# Mutating a minibinder against a putative aldolase

The target was the putative 4-hydroxy-4-methyl-2-oxoglutarate aldolase from Aurantimonas endophytica.

Target sequence: MGFTIHPRRGGIDPVWIERFKVLPVSTISDSMERLHGVGMPLRAMHGGGRMVGTAFTVKTRPGDNLIVHKALDLAAPGEVVVVDAGGEQENAIIGELMAAYAEQRGLAGIVIFGAIRDSAELARGTFPVFATGVTHRGPYKDGPGVINIPIAVAGLPVSPGDLVCGDSDGLLAITPAALEDVHDRAAQKLAAEQQMMLAIRAGTDDRSWIDRALEAAGCDYRDA

Starting minibinder: MKKKKKNYLLLLQNRPNDGDKETSVTIFPGVDRKEFEEKKEEELEEAEEDGYEVELLVEIDEDDNDTPVFMYLLTKGNKSSLLFFIFGPEKD

Here is the predicted structure of the unmutated complex.
Amino acid sequence: MGFTIHPRRGGIDPVWIERFKVLPVSTISDSMERLHGVGMPLRAMHGGGRMVGTAFTVKTRPGDNLIVHKALDLAAPGEVVVVDAGGEQENAIIGELMAAYAEQRGLAGIVIFGAIRDSAELARGTFPVFATGVTHRGPYKDGPGVINIPIAVAGLPVSPGDLVCGDSDGLLAITPAALEDVHDRAAQKLAAEQQMMLAIRAGTDDRSWIDRALEAAGCDYRDA
Amino acid sequence: MKKKKKNYLLLLQNRPNDGDKETSVTIFPGVDRKEFEEKKEEELEEAEEDGYEVELLVEIDEDDNDTPVFMYLLTKGNKSSLLFFIFGPEKD
Repeated sequence: MGFTIHPRRGGIDPVWIERFKVLPVSTISDSMERLHGVGMPLRAMHGGGRMVGTAFTVKTRPGDNLIVHKALDLAAPGEVVVVDAGGEQENAIIGELMAAYAEQRGLAGIVIFGAIRDSAELARGTFPVFATGVTHRGPYKDGPGVINIPIAVAGLPVSPGDLVCGDSDGLLAITPAALEDVHDRAAQKLAAEQQMMLAIRAGTDDRSWIDRALEAAGCDYRDA
Repeated sequence: MKKKKKNYLLLLQNRPNDGDKETSVTIFPGVDRKEFEEKKEEELEEAEEDGYEVELLVEIDEDDNDTPVFMYLLTKGNKSSLLFFIFGPEKD
């Protein structure tokens, strides 16, 4: 029935943006027990790089972008505009001009559960754009659309104010209440992986756990 | 009592937009724990003098661990990097 705009959720302490920028999505995902991310079908459409920012959410009729234009005006610098356009692949929700406007406004990126256009131009830049497809067809501007409600994009639930992290391995959303726990576990895992990598490269890694696990599982060694 | 000599590894890790992480590694062979701590402090002071904010994110330094790891977040403007100080492995 038309258009509804809910108020922005407040941001998180900006320090969390910097803390998550240094963590790969795959490491964060492991620390969330792999339950809260999506790799496919959302893919980076820009020339690489990671996206970290708080969600400004949009739900729009598939193939329609009028409310998305308004969302790019309303989102604050450092936010990510996250659009549920129903995953529809026939009409592009954004292209190069809307991405350029978002970048000029200091937004941290755009996520489209749906199609985009101008993919070659976006791929040459560094402004983060994630989408599920590409088409040449332009959008409708009829609505309906809603700003700042809980949405889902490719099965990933995203609420206004969640921290959104993206890189070439995929996309995550983390509630503000979970930021410290997720960050601490992911950082610990990353540091331990460096420790293990050094042992592997030096040839001193302790592999005895393999034999212990096999013994515990009842492995029957046949030699002799 | 004989001092334990190990490699001191300094790793700077960036995660740039072009897909692959960039890691540089500097190795100082034959240091003891005191020398390691002194070199670590010097590097942190240099980073701060260069305008970086420095935050310890993780310290792995348990009684039975022969390879302590310190992982710091470095920030300057909109750039973020990880700086690792690693004491080990043992020299041959």

The structures and binding effects below may be plausible, but all were computed and none measured.

## Round 1: E55W

The predicted effect of E55W was strongly negative. On binder strand 3, E55 had formed a salt bridge with target R19, and with tryptophan there the binder could not be placed reliably. Losing the charge pair, adding a bulky ring, or both may have been responsible.

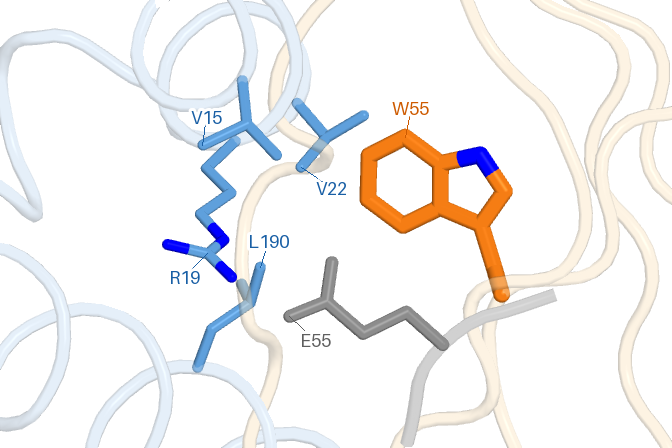
E55W overlaid on the parent's pose, with the old side chain gray, the new one orange and target V15, R19, V22 and L190 blue. The close-ups each come from a single predicted structure, whose polar contacts are dashed; some don't hold up in repeat predictions, and the text doesn't count them.

## Round 2: P16F

P16F had a positive predicted effect and became the parent. The strand 1 proline had only grazed target G49, whereas phenylalanine lay against target V22 and R50, plausibly because its ring could cover valine and the aliphatic part of arginine. Binder G19 also gained a backbone hydrogen bond with R50, and binder F84 reached target L190.

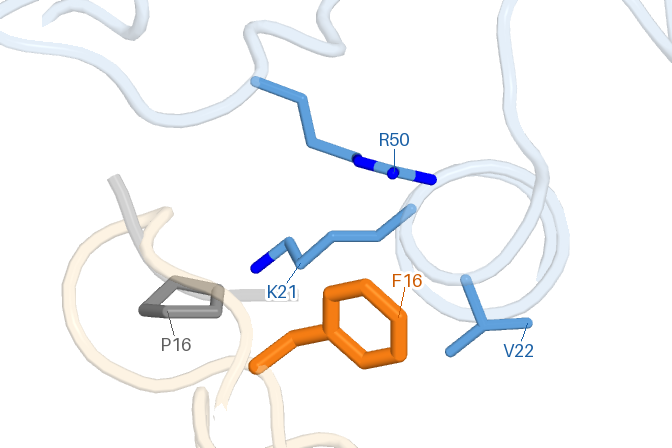
P16F near target K21, V22 and R50, with the old binder overlaid on the new pose.

## Round 3: L82W and F84W

Together, L82W and F84W gave a strongly negative predicted effect. On strand 5, L82 had contacted target V22, and F84 target L190 and Q194. No dependable binding mode remained, perhaps because the tryptophans were too large, though neither could be blamed individually.

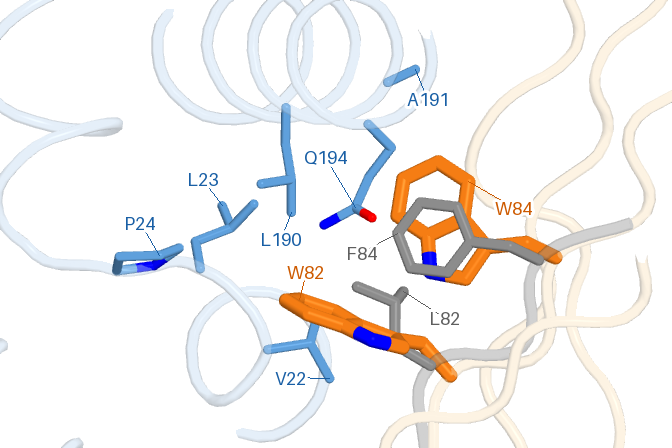
L82W and F84W with target V22, L23, P24, L190, A191 and Q194.

## Round 4: K79P

For K79P, the predicted effect was sharply negative. Binder K79 had hardly met target E18, so lost contact did not explain why the complex became uncertain. Proline lacks a backbone NH and may have distorted strand 5.

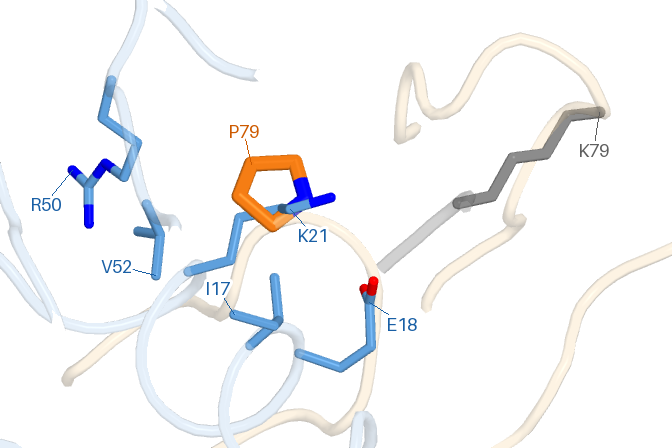
K79P overlaid on the parent's pose, with target I17, E18, K21, R50 and V52.

## Round 5: L10E and I86V

Pairing L10E with I86V had a large negative predicted effect. Target L198 had been touched lightly by L10 on strand 1 and more fully by I86 on strand 5, while the variant had no trustworthy placement. A carboxylate beside leucine was a plausible cause, but this round did not separate the mutations.

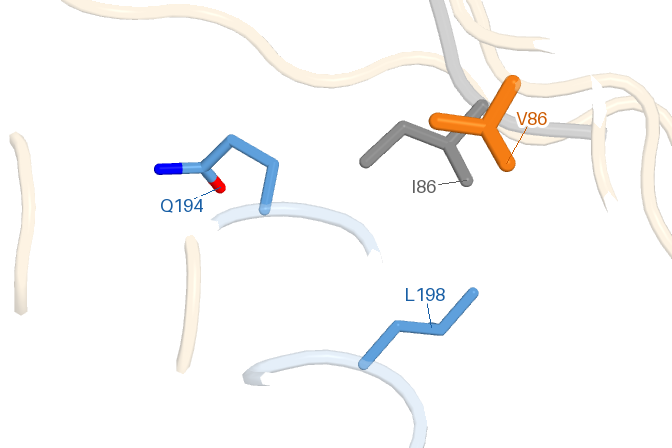
I86V with target Q194 and L198.

## Round 6: Y8L, S80I and L82S

The predicted effect of Y8L, S80I and L82S was positive, and all three were carried forward. On strand 5, I80 traded serine's hydrogen bond to target E18 for packing against target E18 and K21, whose carbon stems can suit a nonpolar neighbour. Binder S82 still contacted target V22, and L8, like the tyrosine, only brushed target L198.

Elsewhere, binder L12 and I60 gained contact with target Q194 and Q188 respectively, and binder D18 made a backbone hydrogen bond to target T126. Binder G19 lost its bond to target R50, and binder M71 left target A187 and A191. No single mutation could take the credit.

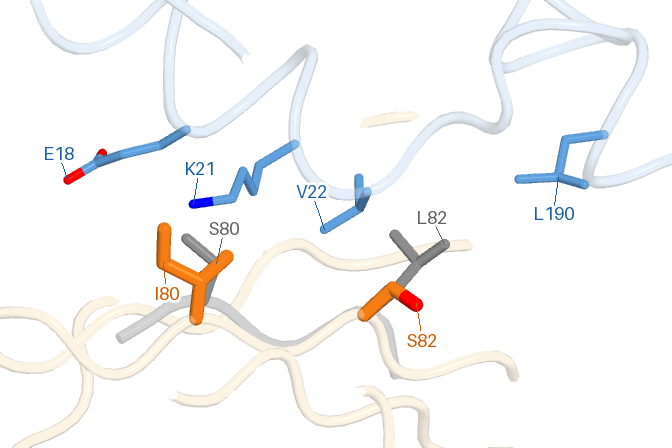
S80I and L82S with target E18, K21, V22 and L190.

## Round 7: L10E and M71L

With L10E and M71L, the predicted effect was heavily negative. In this parent, L10 rested against target L198, and M71 on strand 4 against target V22 and L190. The variant could not be positioned with confidence. Suspicion fell on the glutamate shared with round 5, without clearing M71L.

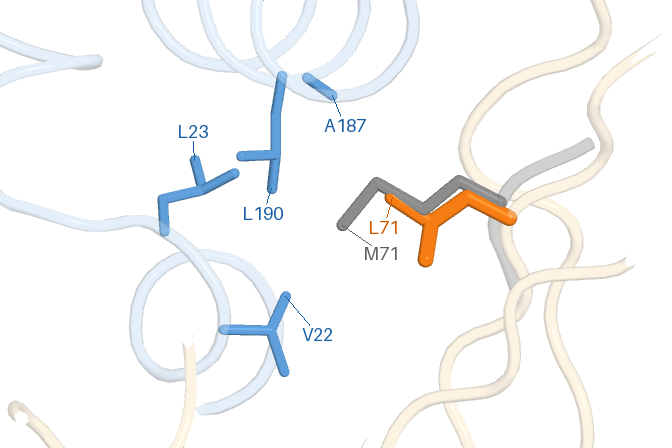
M71L with target V22, L23, A187 and L190.

## Round 8: F16W, D18Y and G19T

Combining F16W, D18Y and G19T produced a strongly negative predicted effect. The binder shifted, and W16 met target R201 instead of V22 and R50. Binder loop residues D18 and G19 had made backbone hydrogen bonds to target T126 and G49, but their replacements held no stable contact. The larger side chains may not have fitted together here.

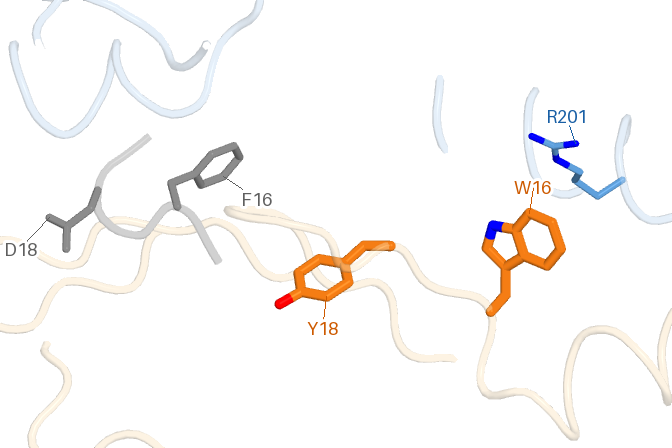
F16W and D18Y with target R201, the old binder overlaid on the new pose.

## Round 9: F16Q

F16Q was negative in its predicted effect. Glutamine gave up the ring's contacts with target V22 and R50 and merely skimmed target K21. Binder L12 and D18 also lost their partners. This suggested that a flexible polar side chain was a poor substitute for phenylalanine's nonpolar face.

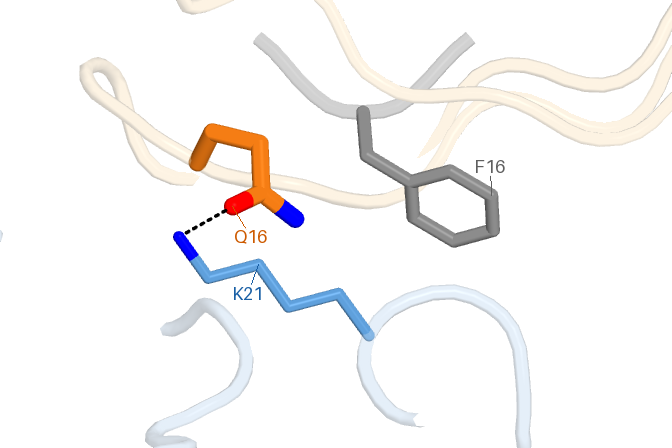
F16Q with target K21, the old binder overlaid on the new pose.

## Round 10: L73Q

L73Q had a strongly negative predicted effect. The strand 4 leucine had nestled among target E18, R19 and V22, which glutamine scarcely touched, and binder T75 lost contact with E18 too. Despite its charges, this patch seemed to favor a hydrophobic partner.

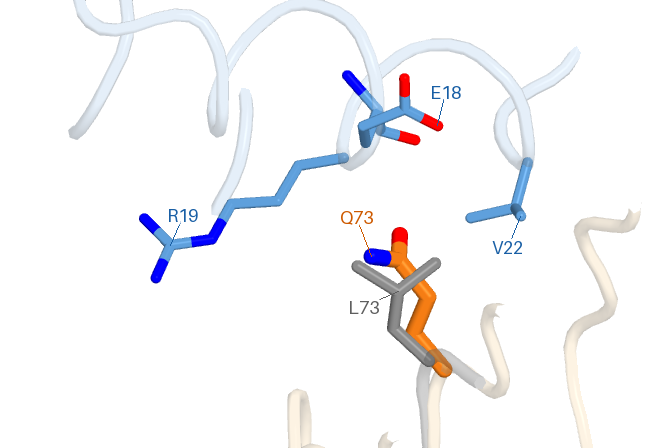
L73Q with target E18, R19 and V22.

## Round 11: E55R and F84H

The predicted effect of E55R plus F84H was strongly negative. Binder R55 put a positive charge beside target R19, where the salt bridge had been. Binder H84 kept contact with target Q194 and hydrogen bonded to it, but lost target L190 and A191. Repulsion and reduced nonpolar contact could both have contributed.

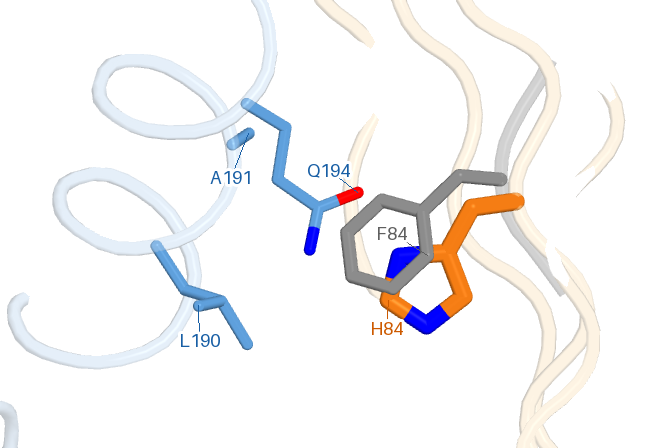
F84H with target L190, A191 and Q194.

## Round 12: F16Y and F84Y

Introducing F16Y and F84Y gave a large negative predicted effect. Binder F16 had covered target V22 and R50, and binder F84 target L190, A191 and Q194, but the variant's placement was unreliable. Either added hydroxyl may have been crowded or buried without a partner.

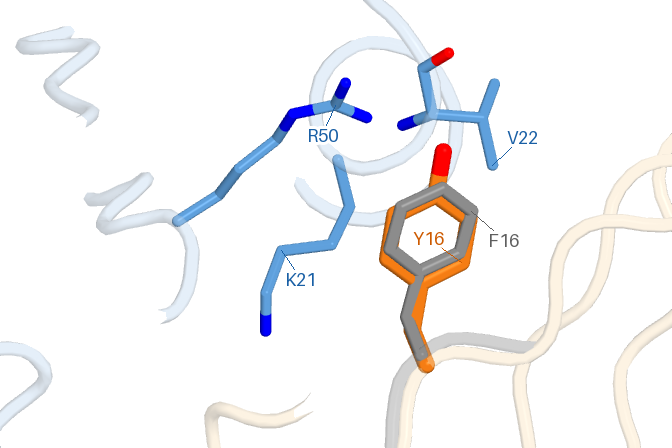
F16Y overlaid on the parent's pose, with target K21, V22 and R50.

## Round 13: L10E

On its own, L10E had a strongly negative predicted effect. Glutamate lost leucine's contact with target L198 and found no lasting replacement. The binder shifted, its L12 moving from target Q194 to L198 and its F16 leaving target V22 and R50. A charge seemed poorly tolerated here, which could also have accounted for rounds 5 and 7.

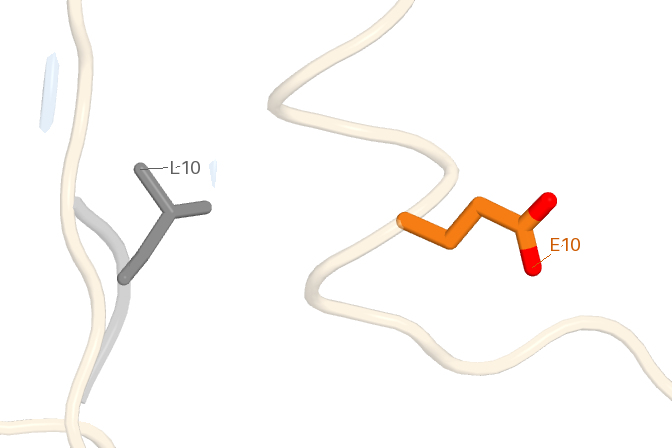
L10E, with the old binder overlaid on the new pose and no target residue close enough to draw.

## Round 14: T67L

The predicted effect of T67L was positive, so it joined the parent. This binder loop position kept its backbone hydrogen bond to target Q195 but lost the one from threonine's side chain. Binder F16 gained contact with target K21, and binder I86 with Q195, while binder D18 lost its bond to target T126. The local contacts did not explain the gain, which may have been indirect.

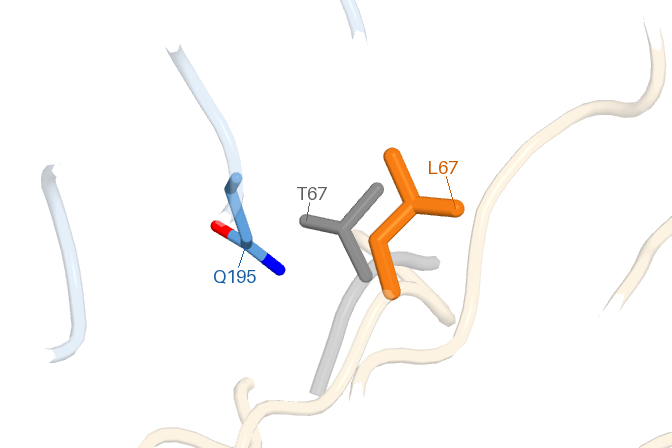
T67L with target Q195.

## Round 15: V69S

V69S had a negative predicted effect. Valine on strand 4 had sat against target A191 and Q195, which serine hardly reached, and binder I60 lost contact with target Q188. The smaller, polar side chain probably left this helix surface less well covered.

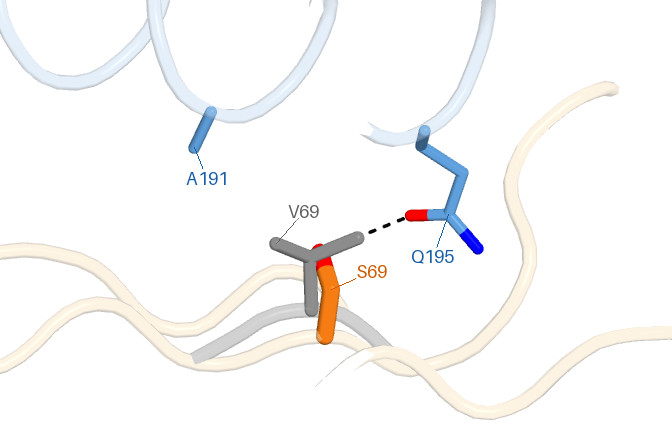
V69S with target A191 and Q195.

## Round 16: K21E and I86V

For K21E with I86V, the predicted effect was positive, and both were kept. Binder K21 on strand 2 had held a like charge near target R50. Glutamate instead formed a salt bridge with R50, hydrogen bonded to its backbone and contacted target G49. Binder V86 retained target Q194 and Q195 and added L198, where binder L10 also gained contact. Charge reversal was an appealing explanation, but neither mutation was tested alone.

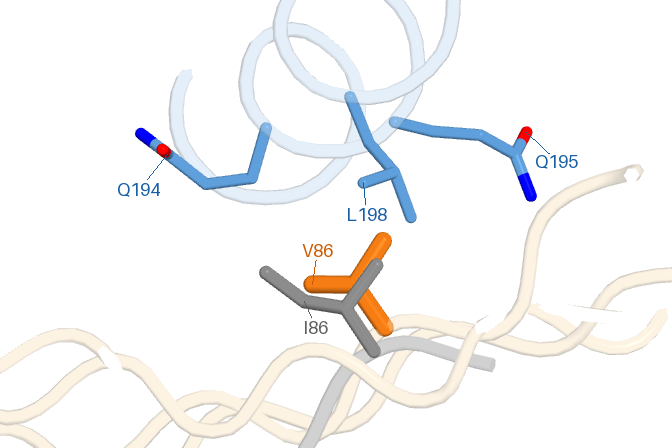
I86V with target Q194, Q195 and L198.

## What this target wanted from a binder

The best design came from round 16 and carried Y8L, P16F, K21E, T67L, S80I, L82S and I86V. It was predicted to be far better than the start, with a confidently modelled interface.

Final sequence: MKKKKKNLLLLLQNRFNDGDEETSVTIFPGVDRKEFEEKKEEELEEAEEDGYEVELLVEIDEDDNDLPVFMYLLTKGNKISSLFFVFGPEKD

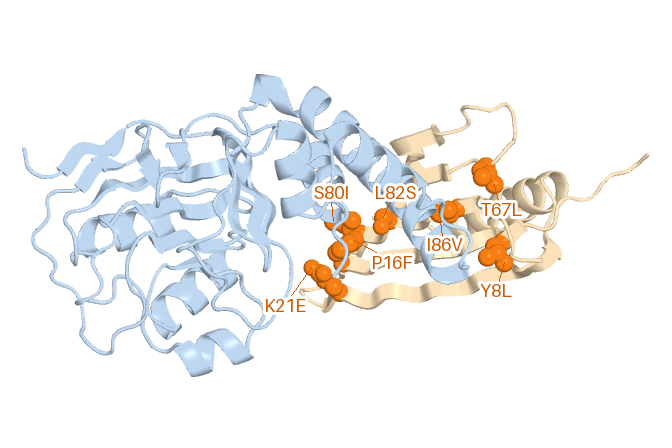
The final complex, with the target pale blue, the binder pale orange and side chains that differ from the start as orange spheres.

The predictions favored a largely nonpolar sheet against the target's helices. Single mutations gave the clearest support to binder F16 against target V22 and R50, L73 against target E18, R19 and V22, L10 against target L198, and V69 against target A191 and Q195. Binder V58, I60, M71, I80, F84 and V86 extended that surface, though their individual contributions were not isolated. Leucine was preferred to threonine at binder loop position 67.

Near the target's arginines, the favored design carried acids: E55 for target R19 and E21 for target R50.

The predictions argued against the polar replacements tried at binder positions 10, 16, 69 and 73, tryptophan at 55 and proline at 79. On evidence from combined mutations only, they also disfavored arginine at 55 and exchanging phenylalanine at 16 or 84 for other aromatic rings.